Biochemist: The target is TsaE from Chlorobiales, a protein of tRNA threonylcarbamoyladenosine biosynthesis. Its sequence is MKELFSRSVEQTREYARQFASGLQAGDVVCLNGDLGAGKTEFMRGITQVFDCEEQLSSPTFSIFNIYHGSLRGSPVDLHHFDLYRIEREEELEAIGYAEYLCGPFIAVVEWAEKFPGLLPAQAKKVFIEAAGEHERRIVIDAP

The starting design is a 65-residue minibinder: SEELVRRLVEIVLNVVEPYVEEEEGREEVERIARDFSAEGDYSHAAIYDFFRKQNAVVREYMARQ

Predicted structure:
Amino acid sequence: MKELFSRSVEQTREYARQFASGLQAGDVVCLNGDLGAGKTEFMRGITQVFDCEEQLSSPTFSIFNIYHGSLRGSPVDLHHFDLYRIEREEELEAIGYAEYLCGPFIAVVEWAEKFPGLLPAQAKKVFIEAAGEHERRIVIDAP
Amino acid sequence: SEELVRRLVEIVLNVVEPYVEEEEGREEVERIARDFSAEGDYSHAAIYDFFRKQNAVVREYMARQ
Repeated sequence: MKELFSRSVEQTREYARQFASGLQAGDVVCLNGDLGAGKTEFMRGITQVFDCEEQLSSPTFSIFNIYHGSLRGSPVDLHHFDLYRIEREEELEAIGYAEYLCGPFIAVVEWAEKFPGLLPAQAKKVFIEAAGEHERRIVIDAP
Repeated sequence: SEELVRRLVEIVLNVVEPYVEEEEGREEVERIARDFSAEGDYSHAAIYDFFRKQNAVVREYMARQ
């Protein structure tokens, strides 16, 4: 478990890039935090490492976003779930959530805490909370 | 089930509409949803393809601002 303190949007993105540089296909990332906590800026840092920042849309666009990226020179897809609008587990089952969560891609799940029983044990957990107007507390629990 | 898939399609259409304000883009989002529904294939692979197509349309029309 690692605790980081960010003093700016740029520092949040830098921490996200450092975190994302260690990812590999098969990893699942839970991106937790309230609205306005900085999840979008953290996600932007991740997409910068995957060279797919231009594909990033608001997580509220769609439940499931598929970005085509690259990590360390190899093509890799990023599956970006936003579970904010999901109310029941059956809805996740209907779209194949479990099938598209773990595989030869990387998954990032916003609001993953709504359905904690559906996460793999090896999921990397990122928690972000406001600690001031421009300050964020970031906790990374990556087994 | 068909009902759960229909609800998920409805959520997608309601979520993407604010970002595809042009008539042509909105028609394309709706056409993709109609084709998906008419095909009747609700396998996970078909649903993945549906999301992929919707993502692509939204990106295209957002890039035109």

Where does it sit?

Structural biologist: Its first and third helices cover the target's loop from Ser57 to Ile63, the strand that follows, and a helical patch including Ile95 and Tyr100. None of these binders has been made or tested; structures and binding effects alike are predictions.

Biochemist: Suppose Y48Q goes into the binder. What happens to binding?

Structural biologist: It is predicted to weaken. Tyr48, on helix 3, lies against the target's Phe64, Ile66, His79 and Tyr100 and hydrogen-bonds to His79. The glutamine mutant has no reliable placement, perhaps because it cannot fill that space.

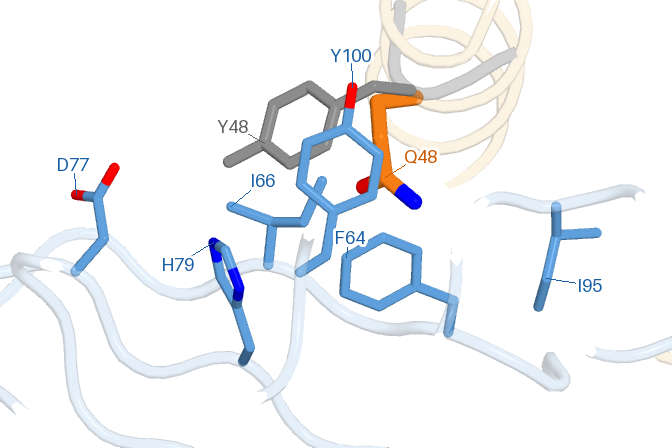
Y48Q overlaid on the earlier pose, with the old side chain gray, the new one orange, and target Phe64, Ile66, Asp77, His79, Ile95 and Tyr100 blue. Only one of the repeated predictions is pictured each time, with dashes for its possible hydrogen bonds; the description keeps to bonds found in a majority of the models.

Biochemist: Briefly, how does N14E change binding?

Structural biologist: It boosts predicted binding. Asn14, on helix 1, has no lasting partner, while glutamate grazes target Arg85, so opposite charges may help. Binder Met62 also gains contact with target Ser57. This mutant becomes the working design, the baseline for further swaps.

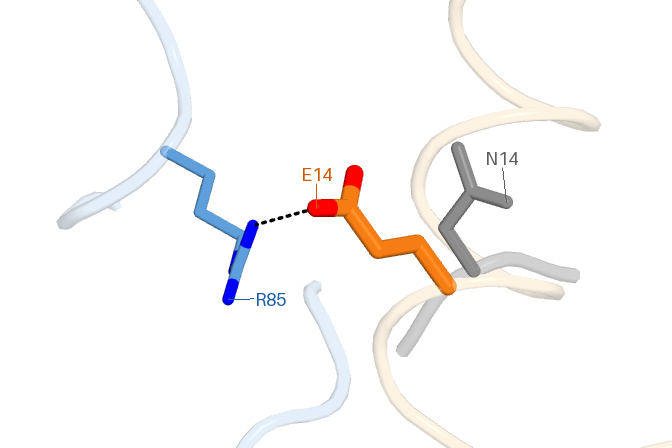
N14E beside target Arg85.

Biochemist: Does A45Y tend to improve or spoil binding?

Structural biologist: It tends to spoil it in the predictions. The backbone of binder Ala45 hydrogen-bonds to target Tyr100, which the new tyrosine only brushes, and binder Met62 leaves target Ser57. The ring may be too bulky for that close approach.

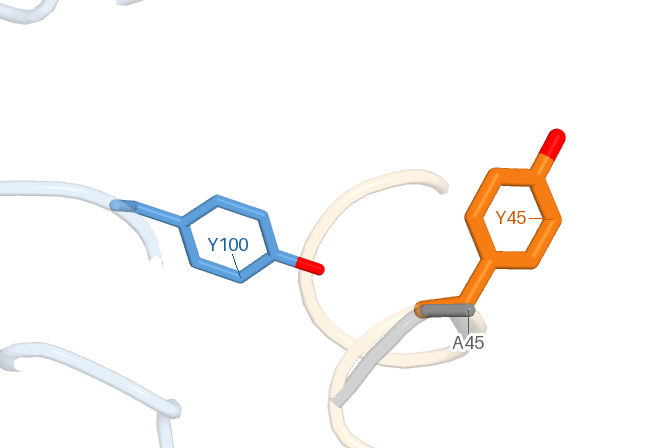
A45Y beside target Tyr100.

Biochemist: Assume H44V and M62H go in together. Is binding predicted to drop?

Structural biologist: Yes, it is. Valine keeps binder His44's backbone bond to target Tyr100 but loses its hydrogen bonds to target Glu99 and the Glu93 backbone. At the other end of helix 3, His62 keeps target Ser57 and adds Ser58. The lost bonds are a plausible cause, though neither swap is isolated.

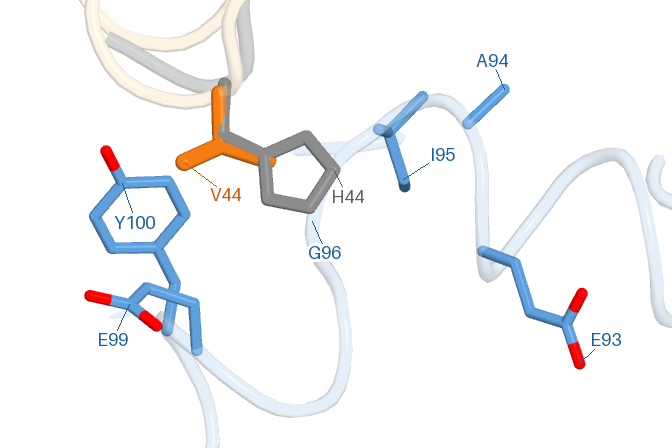
H44V among target Glu93, Ala94, Ile95, Gly96, Glu99 and Tyr100.

Biochemist: Is complex formation favoured or disfavoured by L8A with F51L?

Structural biologist: Strongly disfavoured, as modelled. Binder Leu8 and Phe51 both touch target Ile95, and Phe51 also meets target Ile63 and Phe64. The mutant finds no dependable position; shrinking both probably hollows out a shared hydrophobic patch.

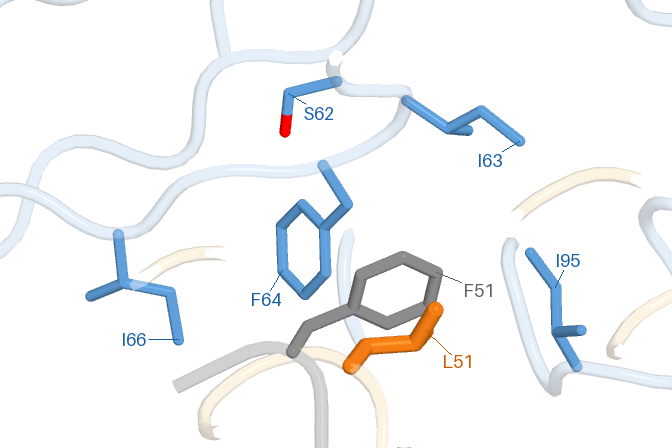
F51L with target Ser62, Ile63, Phe64, Ile66 and Ile95.

Biochemist: What is the expected effect of H44M?

Structural biologist: It is expected to diminish binding sharply, and no convincing complex emerges. Methionine offers bulk but cannot reproduce histidine's hydrogen bonds to target Glu93 and Glu99, suggesting that packing alone is insufficient here.

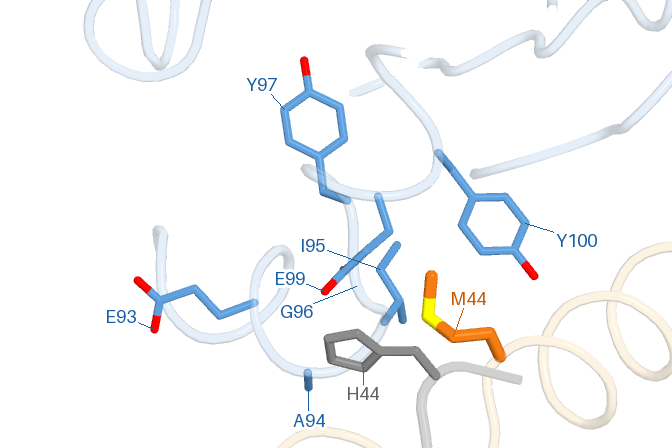
H44M among target Glu93, Ala94, Ile95, Gly96, Tyr97, Glu99 and Tyr100.

Biochemist: Suppose Y48Q goes into the working design, now carrying Glu14. What happens?

Structural biologist: Predicted binding weakens greatly. Glutamine still reaches target Phe64, Ile66 and Tyr100, but loses tyrosine's packing and hydrogen bond with His79. The disturbance seems to spread: binder His44 lets go of target Tyr100, and binder Asn55 trades its bond to the target's Ile66 backbone for one to Ser62.

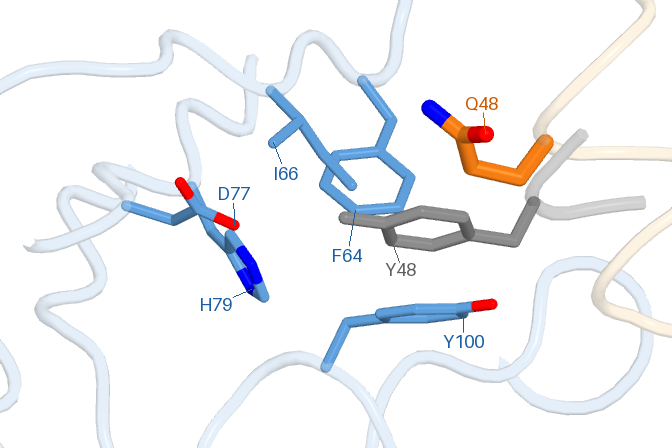
Y48Q with target Phe64, Ile66, Asp77, His79 and Tyr100.

Biochemist: How do L8V and Y19F together change binding?

Structural biologist: They boost computed binding. On helix 1, Val8 keeps leucine's contact with target Ile95 and adds Glu91, while Phe19 keeps tyrosine's contacts with target Pro59 and Phe61 and adds Thr60. Binder Val12, Gln54 and Arg59 also pick up target Ile63, Ser62 and Phe61, respectively. Slightly smaller side chains may let the helix settle closer. Neither swap can be credited alone, and both join the working design.

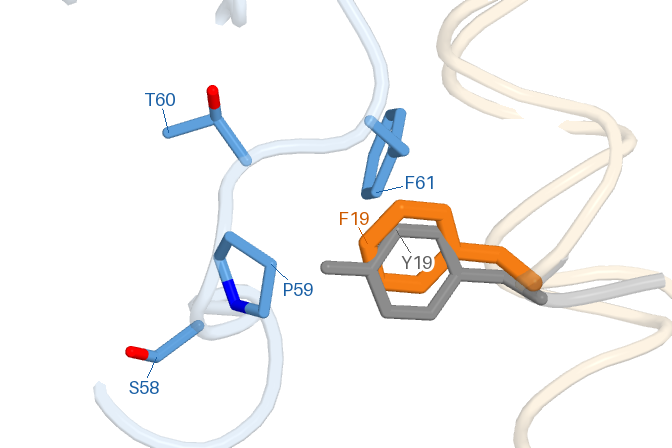
Y19F beside target Ser58, Pro59, Thr60 and Phe61.

Biochemist: Does Y48W tend to help or spoil binding?

Structural biologist: It is predicted to spoil it badly. Tryptophan retains target Phe64 and Ile66 but loses His79 and Tyr100, and binder His44 also parts from Tyr100. An aromatic ring apparently isn't enough; tyrosine's shape and hydroxyl may both matter.

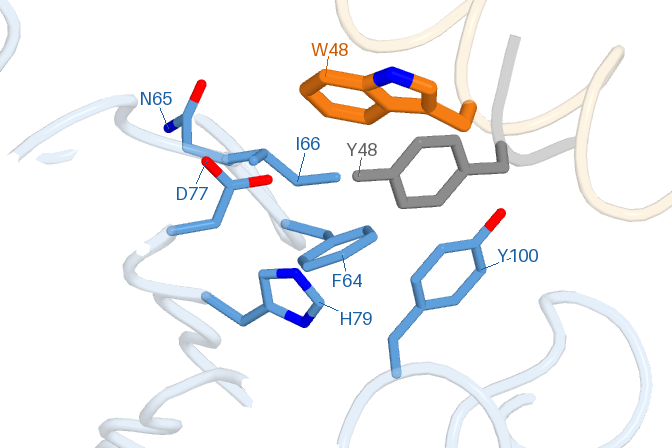
Y48W with target Phe64, Asn65, Ile66, Asp77, His79 and Tyr100.

Biochemist: Assume R7K and R59H are introduced. Does predicted binding drop?

Structural biologist: Yes, it drops. Binder Lys7 keeps arginine's salt bridges to target Glu87 and Glu91 but sits near the target's positive Arg88. Binder Arg59 hydrogen-bonds to the target backbone at Gln55 and Ile66, whereas the shorter histidine merely skims target Glu54 and Gln55. Either swap could be responsible.

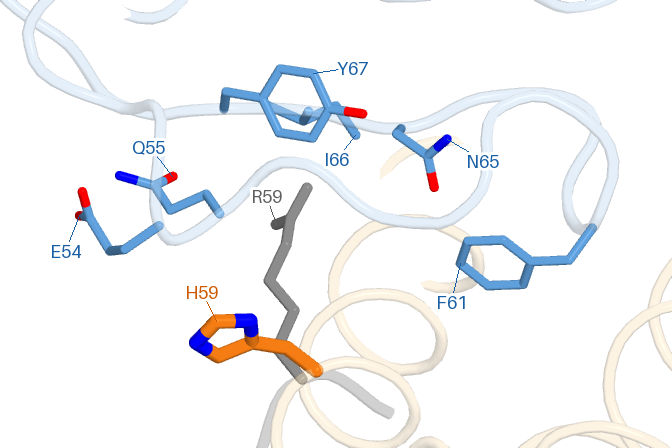
R59H with target Glu54, Gln55, Phe61, Asn65, Ile66 and Tyr67.

Biochemist: Does V58Y favour or disfavour the complex?

Structural biologist: It heavily disfavours it in the prediction. Val58, on helix 3, rests on target Phe61; tyrosine instead meets target Ser57 and hydrogen-bonds to the Ser58 backbone. Binder Val12, Phe19 and Gln54 each lose a contact, so the larger ring may displace the loop.

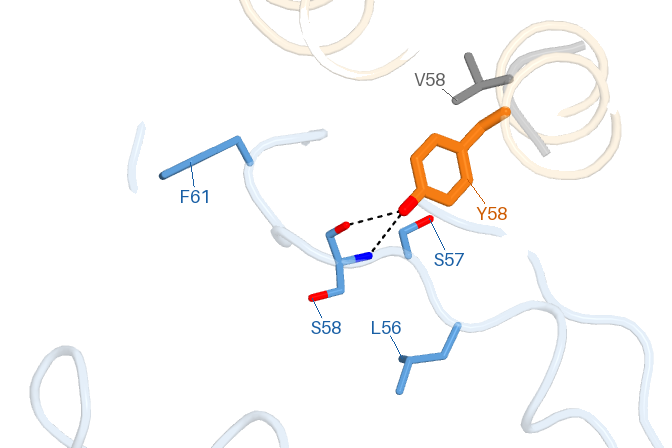
V58Y beside target Leu56, Ser57, Ser58 and Phe61.

Biochemist: What effect should I expect from V12Y?

Structural biologist: It is expected to enhance binding. On helix 1, Val12 touches target Ile63, while tyrosine lies against Ser62. Binder Val15, Val16 and Phe51 gain target Ser62, Pro59 and Ile63, respectively, although Phe19 loses target Thr60 and Phe61, and Phe51 loses Ile95. The fit along the loop may be better overall. Tyr12 enters the working design.

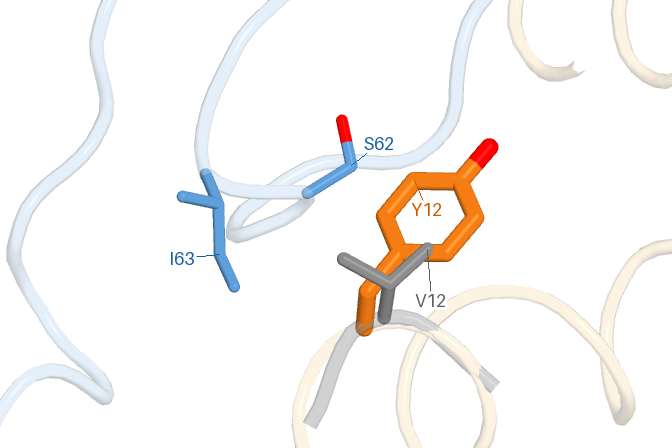
V12Y beside target Ser62 and Ile63.

Biochemist: Suppose the binder carries F51V. What happens to binding?

Structural biologist: It is predicted to weaken severely. Phe51 reaches from helix 3 to target Ile63 and Phe64, and the mutant cannot be placed with confidence. Valine is probably too short to cover that hydrophobic surface.

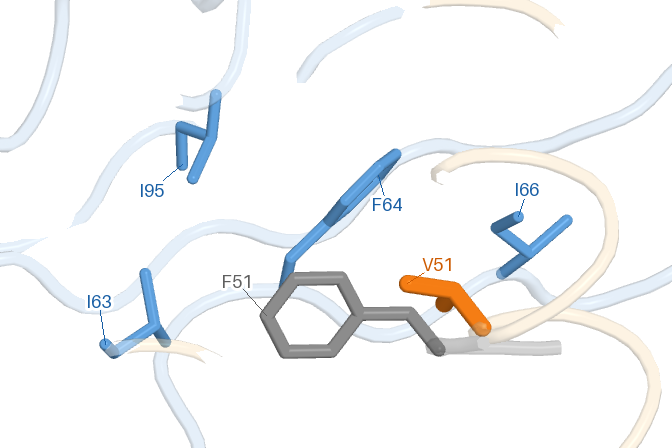
F51V with target Ile63, Phe64, Ile66 and Ile95.

Biochemist: How does I11R with M62Y change binding?

Structural biologist: It leaves modelled binding about as is. Binder Ile11 touches target Ile63 and Arg85; arginine gives up Ile63 but bonds to the Arg85 backbone and forms salt bridges with target Glu87 and Glu91. Binder Tyr62, like methionine, meets target Ser57 and Pro59. Polar gains may offset lost packing, and neither swap is kept.

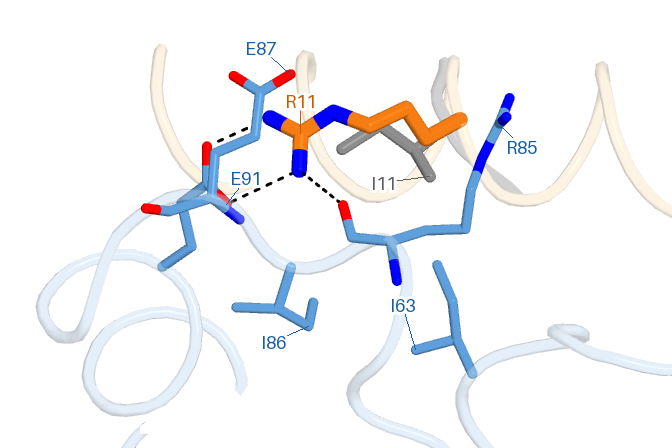
I11R among target Ile63, Arg85, Ile86, Glu87 and Glu91.

Biochemist: Do E14Q and N55L together tend to improve or spoil binding?

Structural biologist: They spoil predicted binding by a wide margin, leaving no trustworthy pose. Gln14 removes the binder's charge near target Arg85. Leucine cannot make binder Asn55's hydrogen bonds to target Asn65 and the backbone of Phe64 and Ile66. That looks the greater loss, but this pair cannot establish it.

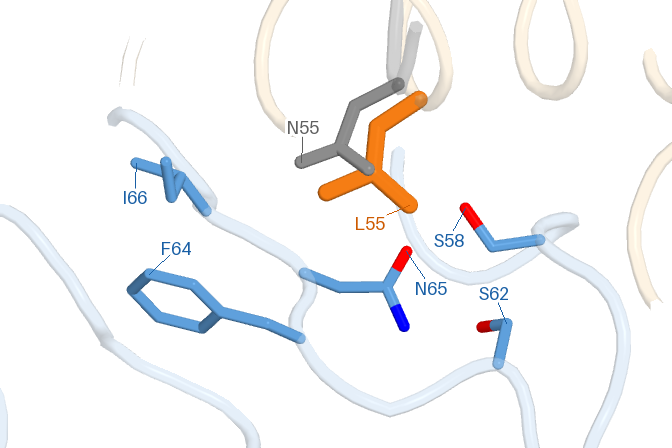
N55L overlaid on the earlier pose, with target Ser58, Ser62, Phe64, Asn65 and Ile66.

Biochemist: Assume R52E is introduced. Is binding predicted to drop?

Structural biologist: No, it is predicted to stay roughly level. Arg52, on helix 3, hardly reaches target Ile66, while glutamate hydrogen-bonds to target His68. That bond may do little more than replace one to water, and the working design keeps arginine.

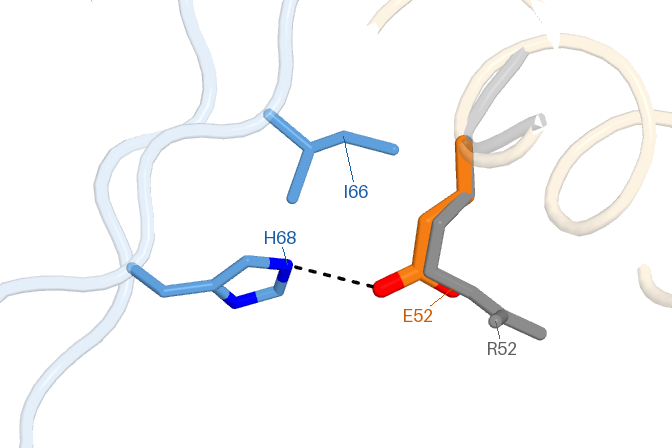
R52E beside target Ile66 and His68.

Biochemist: Is complex formation favoured or disfavoured by H44P?

Structural biologist: Strongly disfavoured, by prediction. Proline still touches target Glu99 and Tyr100, but loses histidine's hydrogen bonds to Glu93 and Glu99 and its packing against Ile95 and Gly96. Binder Ala45 also loses its backbone bond to target Tyr100. Again, histidine's polar ring seems important.

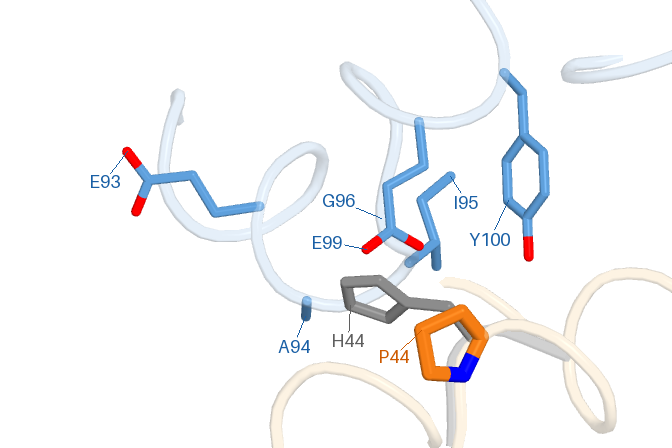
H44P among target Glu93, Ala94, Ile95, Gly96, Glu99 and Tyr100.

Biochemist: What is the expected effect of E14S?

Structural biologist: Essentially no effect on binding is expected. Serine loses glutamate's glancing contact with target Arg85, so charge attraction is a doubtful explanation for the earlier N14E gain, which the contacts leave unexplained. Glu14 stays.

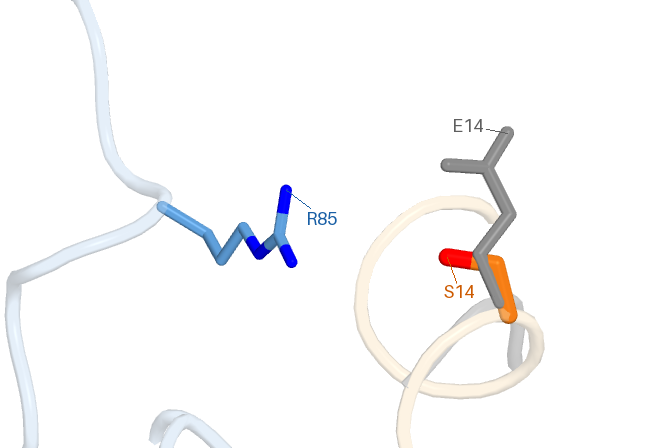
E14S beside target Arg85.

Biochemist: Suppose N55Y is introduced. What happens to binding?

Structural biologist: It is predicted to fall steeply, with no well-defined complex. Binder Asn55's small amide hydrogen-bonds along the target strand from Phe64 to Ile66. Tyrosine, like leucine, probably cannot match that geometry.

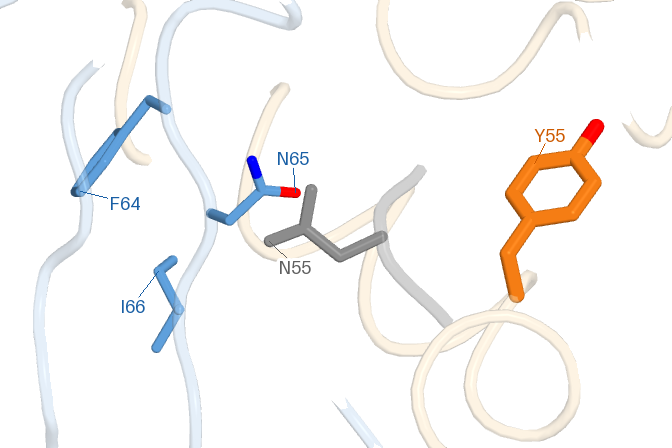
N55Y overlaid on the earlier pose, with target Phe64, Asn65 and Ile66.

Biochemist: Which design comes out best overall?

Structural biologist: The working design carrying L8V, V12Y, N14E and Y19F. Its predicted binding is far better than the starting design's, and its interface is modelled with confidence. Its sequence is SEELVRRVVEIYLEVVEPFVEEEEGREEVERIARDFSAEGDYSHAAIYDFFRKQNAVVREYMARQ

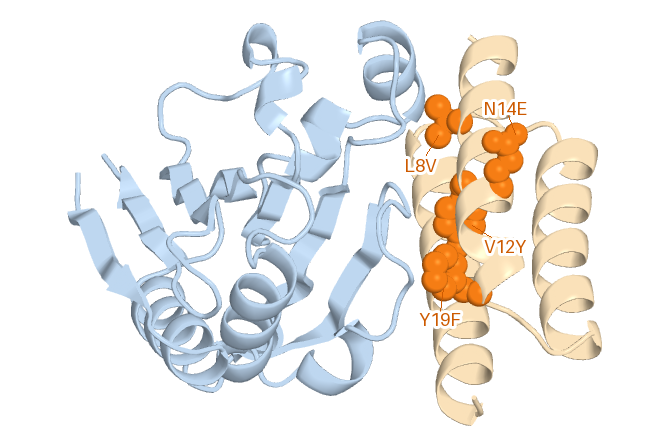
The whole final complex, with the target pale blue, the binder pale orange and side chains that differ from the start as orange spheres.

Biochemist: So what does this target want from a binder?

Structural biologist: The predictions favour four anchors on binder helix 3. His44 supplies hydrogen bonds to target Glu93 and Glu99. Tyr48 fits among target Phe64, Ile66 and Tyr100 while bonding to His79. Phe51 provides a large hydrophobic face for target Ile63 and Phe64, and Asn55 offers a compact amide to the strand's backbone.

On helix 1, they favour Val8 and Phe19 as a pair, Tyr12 against the target loop, and glutamate at 14, where serine does about as well. Binder position 52 tolerates a charge reversal, and 11 and 62 accept arginine and tyrosine together, but extra polar contacts there bring no predicted gain. The predictions argue against replacing the anchors, even with another ring, putting tyrosine in place of the binder's small Ala45 or Val58, or combining R7K with R59H.